The target is a DUF1697 domain-containing protein from Micrococcales.

Target sequence: MTAYVALLFAVNVGGRSVPSTALRALSAELGFAGGRTVVNSGNLVVAAGSSGATSADDVGRLVRAGVAERFGVDATVAVLATERLAEVLEANPFTGTARETPARVQVLVGERDVDADGVARLAAEHAGPEEIAAAQGVLYVTYPDGIGRSRLTTTALARAAGTPVTGRNWNTVTRLLATAREVEAPGS

Starting nanobody, numbered sequentially along the chain: QVQLVESGGGLVQAGGSLRLSCAASERTFSDYNMGWFRQAPGKEREFVAAIGWIGDDTDYADSVKGRFTISRDNNKNTISLQMNSLKPEDTAVYYCAAFDADVMHYTESAVEHWGQGTQVTVSS

Modelled complex:
Amino acid sequence: MTAYVALLFAVNVGGRSVPSTALRALSAELGFAGGRTVVNSGNLVVAAGSSGATSADDVGRLVRAGVAERFGVDATVAVLATERLAEVLEANPFTGTARETPARVQVLVGERDVDADGVARLAAEHAGPEEIAAAQGVLYVTYPDGIGRSRLTTTALARAAGTPVTGRNWNTVTRLLATAREVEAPGS
Amino acid sequence: QVQLVESGGGLVQAGGSLRLSCAASERTFSDYNMGWFRQAPGKEREFVAAIGWIGDDTDYADSVKGRFTISRDNNKNTISLQMNSLKPEDTAVYYCAAFDADVMHYTESAVEHWGQGTQVTVSS
């Protein structure tokens, strides 16, 4: 069976609380199977189960609606099937940083594919040490000097991408892919 | 719902050392990036150090780099800040902080949970 990774935008900041325990419980109420969360940044991994979902888009609509009903939070949700997430990780142009300092690589995902031309313009204009690239419809950013007080803002990245984006570091996306594969093959 | 409790503050002579500790509640401590901020009298609270949820990456303010070391023990749900070669300028209330595991910037506004603070005073 196919697993899906649902990435909630901008939760657990600014009074937009979606606790992981409650998010897992919600997934079961929606009819999903094997629901798991990864860390505290709004990451749900599910299989379709009895939910009626037949695509990533279906998962996103069901999760967004359920989160709004349960938590009063209208969160954008980006959803990647397991194979799509694997392709995103494979396409990362910053493999050295991902190997050496995985916490310093962010993968940023939108509801829609990012505007590769917009991202390329930002990358050319950016004066700081951060490296910026688009591939496979997503953004990759490195933070060679650490995540500290980097001057590269999420607002600037979203503007270049042409869509709101949510970021997950390399440790998180690696755990998400591993978790998705476990959900696809529970004790088989 | 994470509760953070600092300890280890006190009075120390310049050049001395202190080790701060922060204990987290029984919840999912390993889900958070953790860090320390400090606030000197009459100043804004400033970032000191942070450590990633796995413990694989650390970040330090320039003013403390090379003197302070942050570490974490996920089995005991604690983080520590070893502070060596202390200066009078390090005098402040030190706050334990919990962040989103995917935080992009270690700013005050990105902190989800704060500790109550512990006083560190460095005398000449």

All structures and changes in binding described here are computed predictions, and none has been measured.

The first variant carries A101N and D102E in the binder's CDR3. A101 rests on target V39 and hydrogen-bonds through its backbone to N40 and N169, while D102 hydrogen-bonds to target S41, N169 and T172 and lies against R168. Predicted target engagement falls sharply relative to the running best, here the starting design, which is retained. The variant cannot be placed reliably on the target. Both side chains grow, possibly crowding a closely fitted polar site.

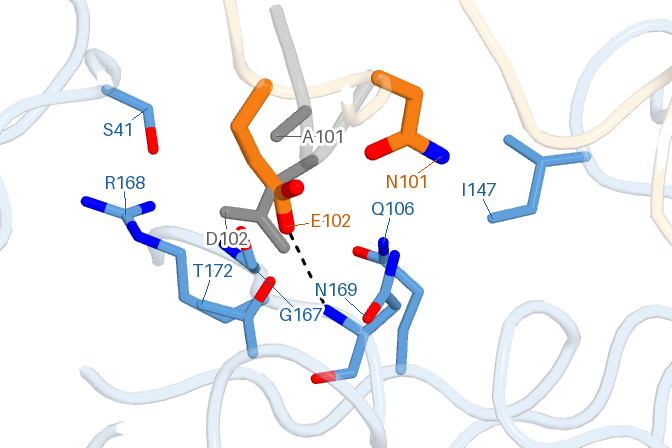
Binder mutations A101N and D102E near target S41, N169 and T172, with old side chains gray, new ones orange and target residues blue. Throughout, dashed lines are the polar contacts of just the one model drawn; the text goes by what most predictions agree on, which may be fewer bonds.

D102F replaces the same hydrogen-bonding aspartate, and E112D shortens a CDR3 residue that contacts target N12. This variant's predicted binding falls far below the running best, and it is dropped. Its placement is uncertain. A phenyl ring cannot reproduce the carboxylate's hydrogen bonds, although E112D may also contribute.

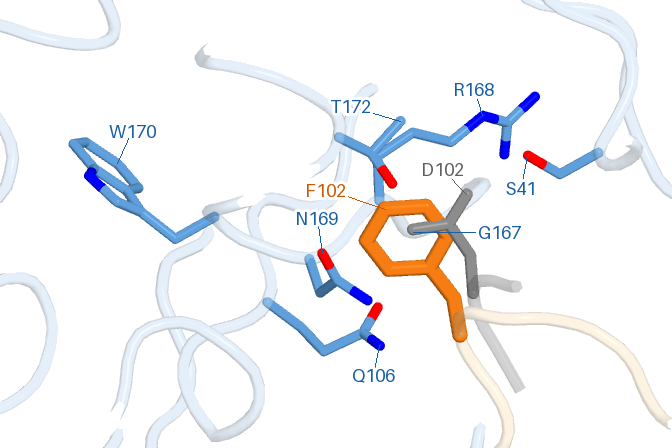
D102F overlaid on the earlier design's pose, near target S41, R168, N169 and T172.

W53N alters a CDR2 tryptophan lying against target V39, N171 and R175, and A101Q alters the alanine beside V39. According to the prediction, the pair makes the binder much worse at holding the target, and neither is kept. No dependable binding geometry emerges. Loss of the broad indole surface and added bulk at binder position 101 are both plausible causes.

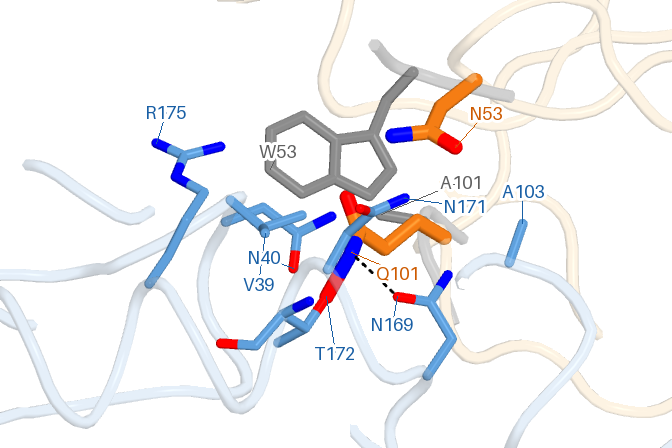
W53N and A101Q near target V39, N40, N171 and R175.

A101S adds a hydroxyl to that alanine, while V103L enlarges a CDR3 residue that only grazes target Q106 and I147. The computed effect on engagement is a large reduction, so the running best stands. The complex is again unresolved. Even modest enlargement may disturb this part of CDR3, but the two mutations cannot be separated.

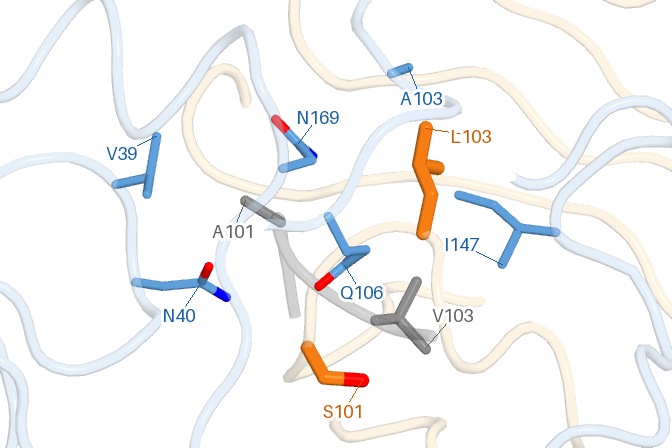
A101S and V103L overlaid on the earlier design's pose, near target V39, N40, Q106 and I147.

D102N neutralizes the aspartate bonded to target S41, N169 and T172, and M104S shortens a CDR3 methionine resting on target Q106 and Y143. The variant is predicted to underperform the running best by a wide margin and is discarded. It has no trustworthy pose. Asparagine keeps roughly the shape of aspartate but swaps an acceptor for a donor, which may upset the network, while serine gives up nonpolar surface.

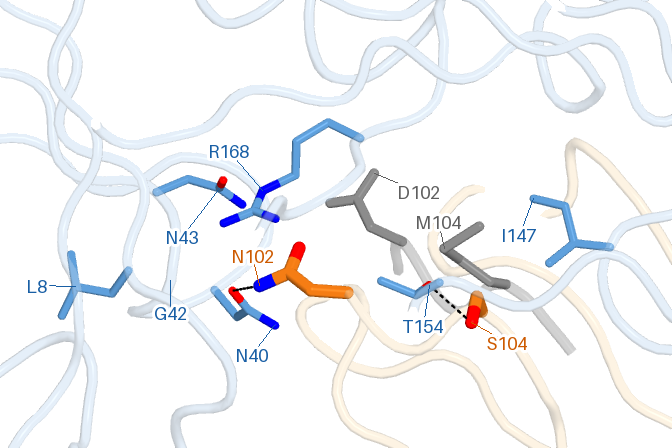
D102N and M104S with target N40, N43, I147 and R168.

D31Y changes a CDR1 residue touching target V39 and is paired with A101S, on the same target residue. The prediction makes this binder far worse at holding the target, and the starting design stays. Its orientation is undetermined. Two poor variants now share A101S, suggesting that serine is unwelcome there, though neither tests it alone.

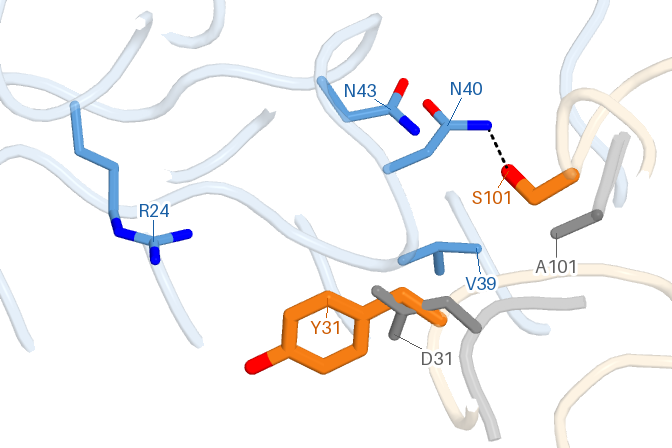
D31Y and A101S near target V39, N40 and N43.

D31F and E112Y place aromatic rings at the binder positions contacting target V39 and N12, respectively. Predicted engagement improves, and this variant becomes the running best. F31 lies against target V39 and N40, with a backbone hydrogen bond to N40, and Y112 keeps the N12 contact. In CDR2, W53 loses target V39 and N171, and D56 loses its hydrogen bond to N171. Better packing on the target loops or removal of two negative charges may outweigh these losses, but neither mutation can take sole credit.

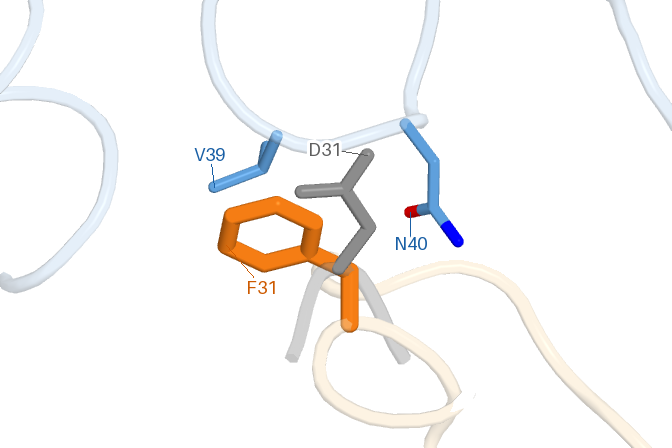
D31F beside target V39 and N40.

D57E lengthens a CDR2 aspartate that forms a salt bridge with target R104, and Y106K replaces a CDR3 tyrosine resting on target I147 and G148. The variant's modelled binding is far weaker than that of the running best, and it is set aside. No reliable complex is obtained. Glutamate keeps the charge but may misalign the bridge, and lysine trades a flat packing surface for a flexible cation.

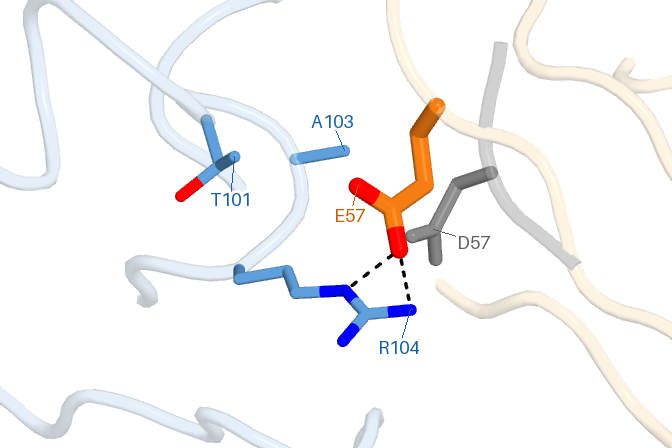
D57E near target T101, A103 and R104.

D102T replaces the aspartate bonded to target S41, N169 and T172, and A110V enlarges a CDR3 residue at the fringe of target V13. The pair is predicted to make the binder much worse at holding the target and is not carried forward. The pose is uncertain. One hydroxyl is probably a poor substitute for a carboxylate with several partners, though A110V is not excluded as a cause.

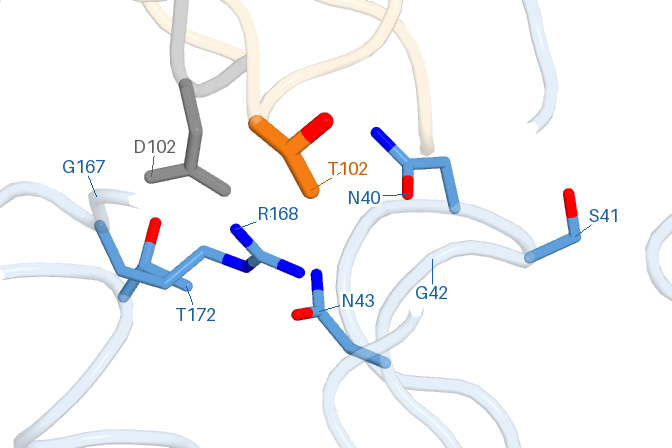
D102T with target N40, S41, R168 and T172.

D59L replaces a CDR2 aspartate that hydrogen-bonds to the backbone of target I147 and G148, while S109Q extends a CDR3 residue in slight contact with target V13 and G14. Computed engagement drops steeply, leaving the running best unchanged. L59 settles against target G148 and R149 without those hydrogen bonds, and Q109 only brushes G14. Binder Y106 loses target I147, although W53 and D56 recover contacts. Disturbance around target I147 may matter, but the contacts do not establish which mutation is responsible.

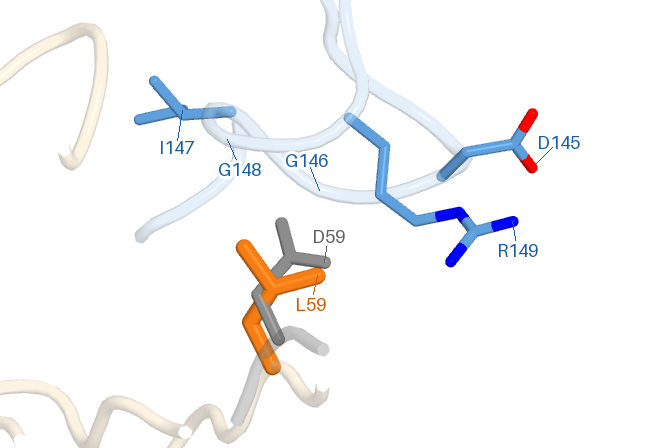
D59L beside target G146, I147, G148 and R149.

Y112L alone exchanges the binder tyrosine on target N12 for a smaller, aliphatic residue. This variant's predicted binding outperforms the running best, which it replaces. L112 still rests on N12, and binder F47 gains contact with target G148. The ring and hydroxyl appear dispensable, and leucine may fit this loop more easily, though the local contact gives no clear explanation.

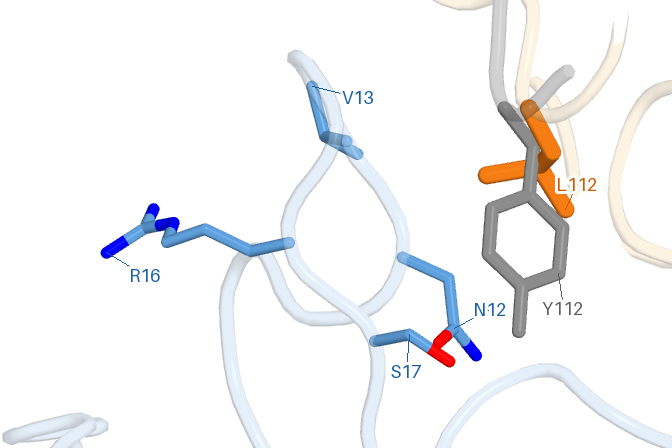
Y112L near target N12, V13 and R16.

I54V removes one carbon from a CDR2 residue lying against N171, in a target helix. According to the prediction, the binder becomes worse at holding the target, so isoleucine is retained. V54 still touches N171 and binder W53 regains that contact, while F47 loses target G148. Isoleucine's extra reach probably gives closer packing.

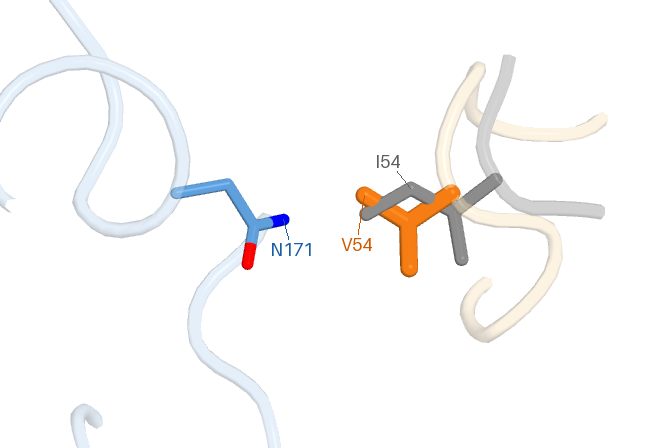
I54V beside target N171.

F31D restores the original aspartate in place of the phenylalanine on target V39 and N40, and M104V shortens a methionine now lying against target Q106 and L108. The predicted effect is improved engagement, and both mutations enter the running best. D31 touches only V39, and V104 rests on target Y143. Binder W53 regains target N171, and F99 and D102 gain backbone hydrogen bonds to target N40 and Q106, while F47 and D59 lose contacts around target I147. A compact valine may help seat CDR3, although its effect is not isolated. F31 is evidently not essential.

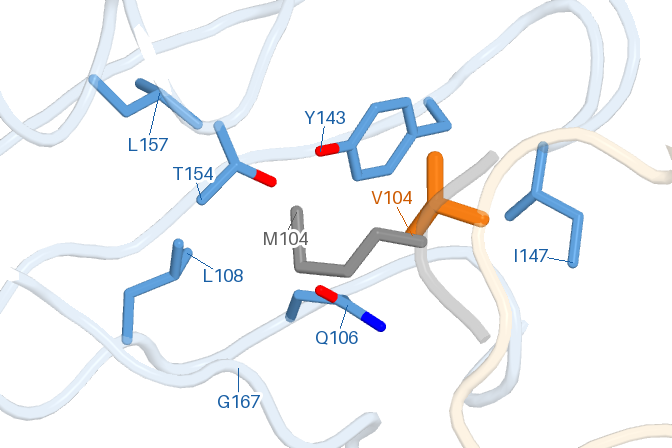
M104V among target Q106, L108, Y143 and I147.

D100Q alters a CDR3 aspartate that hydrogen-bonds to target N12 and touches S41, and A101L enlarges the alanine on target V39. The variant is expected to bind far more weakly than the running best and is dropped. It cannot be positioned with confidence. Leucine could suit a valine neighbor chemically, but its bulk may pull the binder backbone away from target N40 and N169. The loss of D100 may add to this.

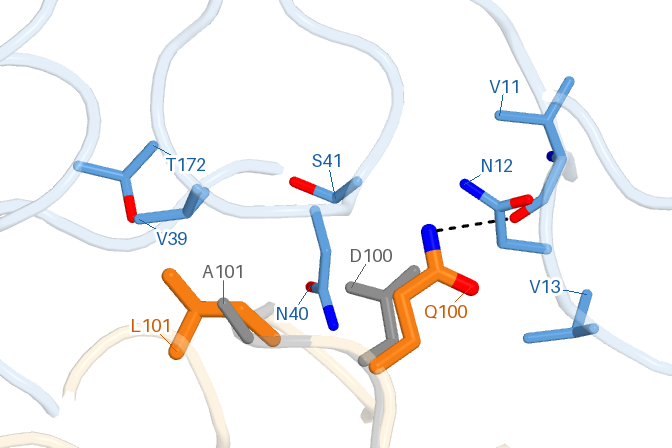
D100Q and A101L near target N12, V39, N40 and S41.

H105S replaces a CDR3 histidine that lies against target S150 and hydrogen-bonds to its backbone. The prediction leaves the binder no better or worse at holding the target, and the running best keeps histidine. S105 only skims target I147, binder V104 loses target Y143, and D31 gains a backbone hydrogen bond to target N40. The histidine's contacts seem to contribute little, or to be readily compensated.

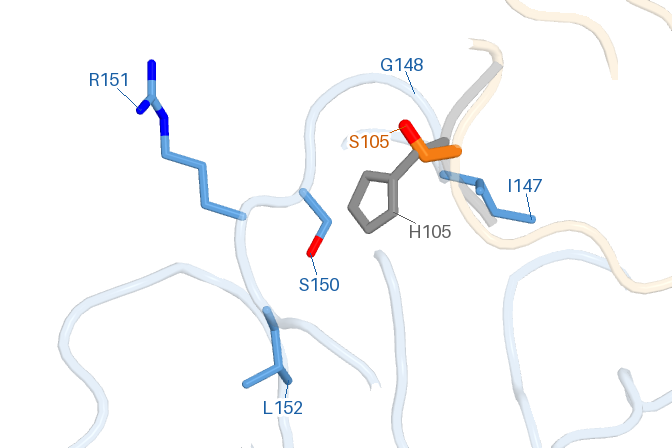
H105S near target I147, S150 and L152.

D57Y replaces the binder's salt-bridge partner for target R104, and D102L replaces the aspartate bonded to target S41, N169 and T172. Predicted engagement is greatly reduced, and neither mutation is adopted. No credible pose results. Both carboxylates are lost together, and leucine, though similar to aspartate in shape, would probably leave the target's polar groups unsatisfied.

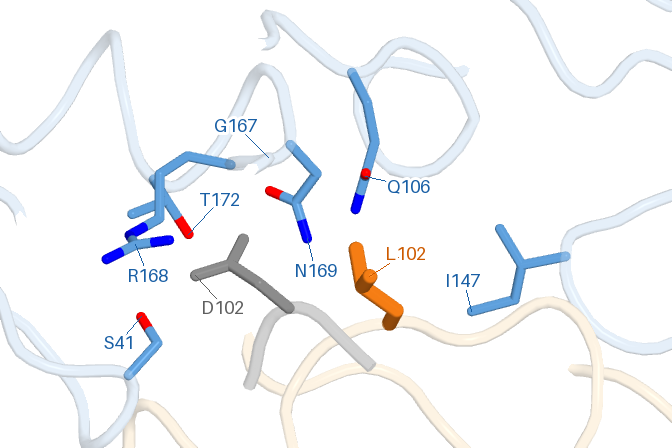
D102L overlaid on the earlier design's pose, near target S41, R168, N169 and T172.

Y32H changes a CDR1 tyrosine that now only grazes target N40, and D59L changes an aspartate now in marginal contact with target I147, G148 and R149. The variant's predicted binding parallels the running best, which is retained. H32 hydrogen-bonds to N40, and L59 again rests on G148 and R149. Leucine is thus tolerated here, perhaps because D59 has already lost its hydrogen bonds. Its earlier poor showing may instead reflect S109Q, or Y32H may offset a cost.

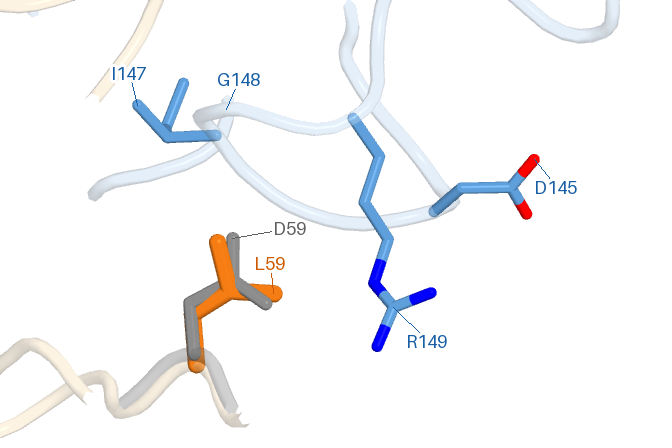
D59L beside target D145, I147, G148 and R149.

The best design overall is the variant produced by F31D and M104V. It differs from the start only by M104V and E112L, has a confidently modelled interface, and is predicted to bind far better.

Final sequence: QVQLVESGGGLVQAGGSLRLSCAASERTFSDYNMGWFRQAPGKEREFVAAIGWIGDDTDYADSVKGRFTISRDNNKNTISLQMNSLKPEDTAVYYCAAFDADVVHYTESAVLHWGQGTQVTVSS

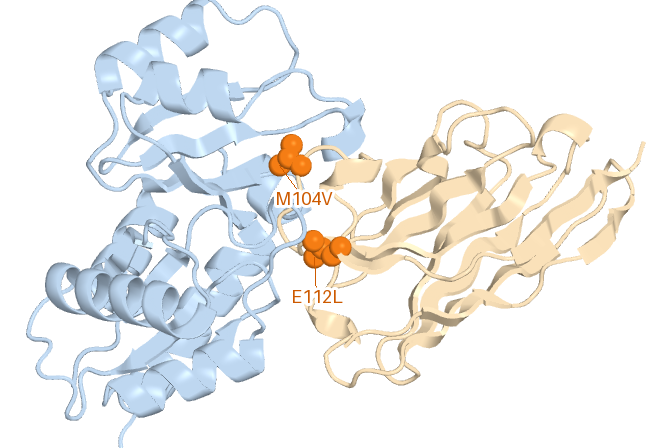
The final complex, with the target pale blue, the binder pale orange and side chains that differ from the start as orange spheres.

The predictions favor a binder anchored by CDR3, with a small alanine at 101 beside target V39 and N40 and an aspartate at 102 bonding to target S41, N169 and T172. Every substitution at these two positions, even a conservative one, accompanies a large predicted loss, although always alongside a second mutation. Binder D100 adds a hydrogen bond to target N12. In CDR2, the predictions favor W53 and the full length of I54 against the target's N171 helix, and D57 opposite target R104, with only I54 tested alone.

The favored changes lie on either side of these contacts or further along CDR3: compact nonpolar side chains, with valine at binder position 104 against target Y143 and leucine, preferred to tyrosine, at 112 against target N12. Binder positions 31 and 105 appear more permissive, as do 32 and 59 in combination. The predictions argue against adding bulk at 101, removing or lengthening the carboxylates at 57 and 102, shortening I54, and possibly replacing the aromatic Y106 that covers target I147.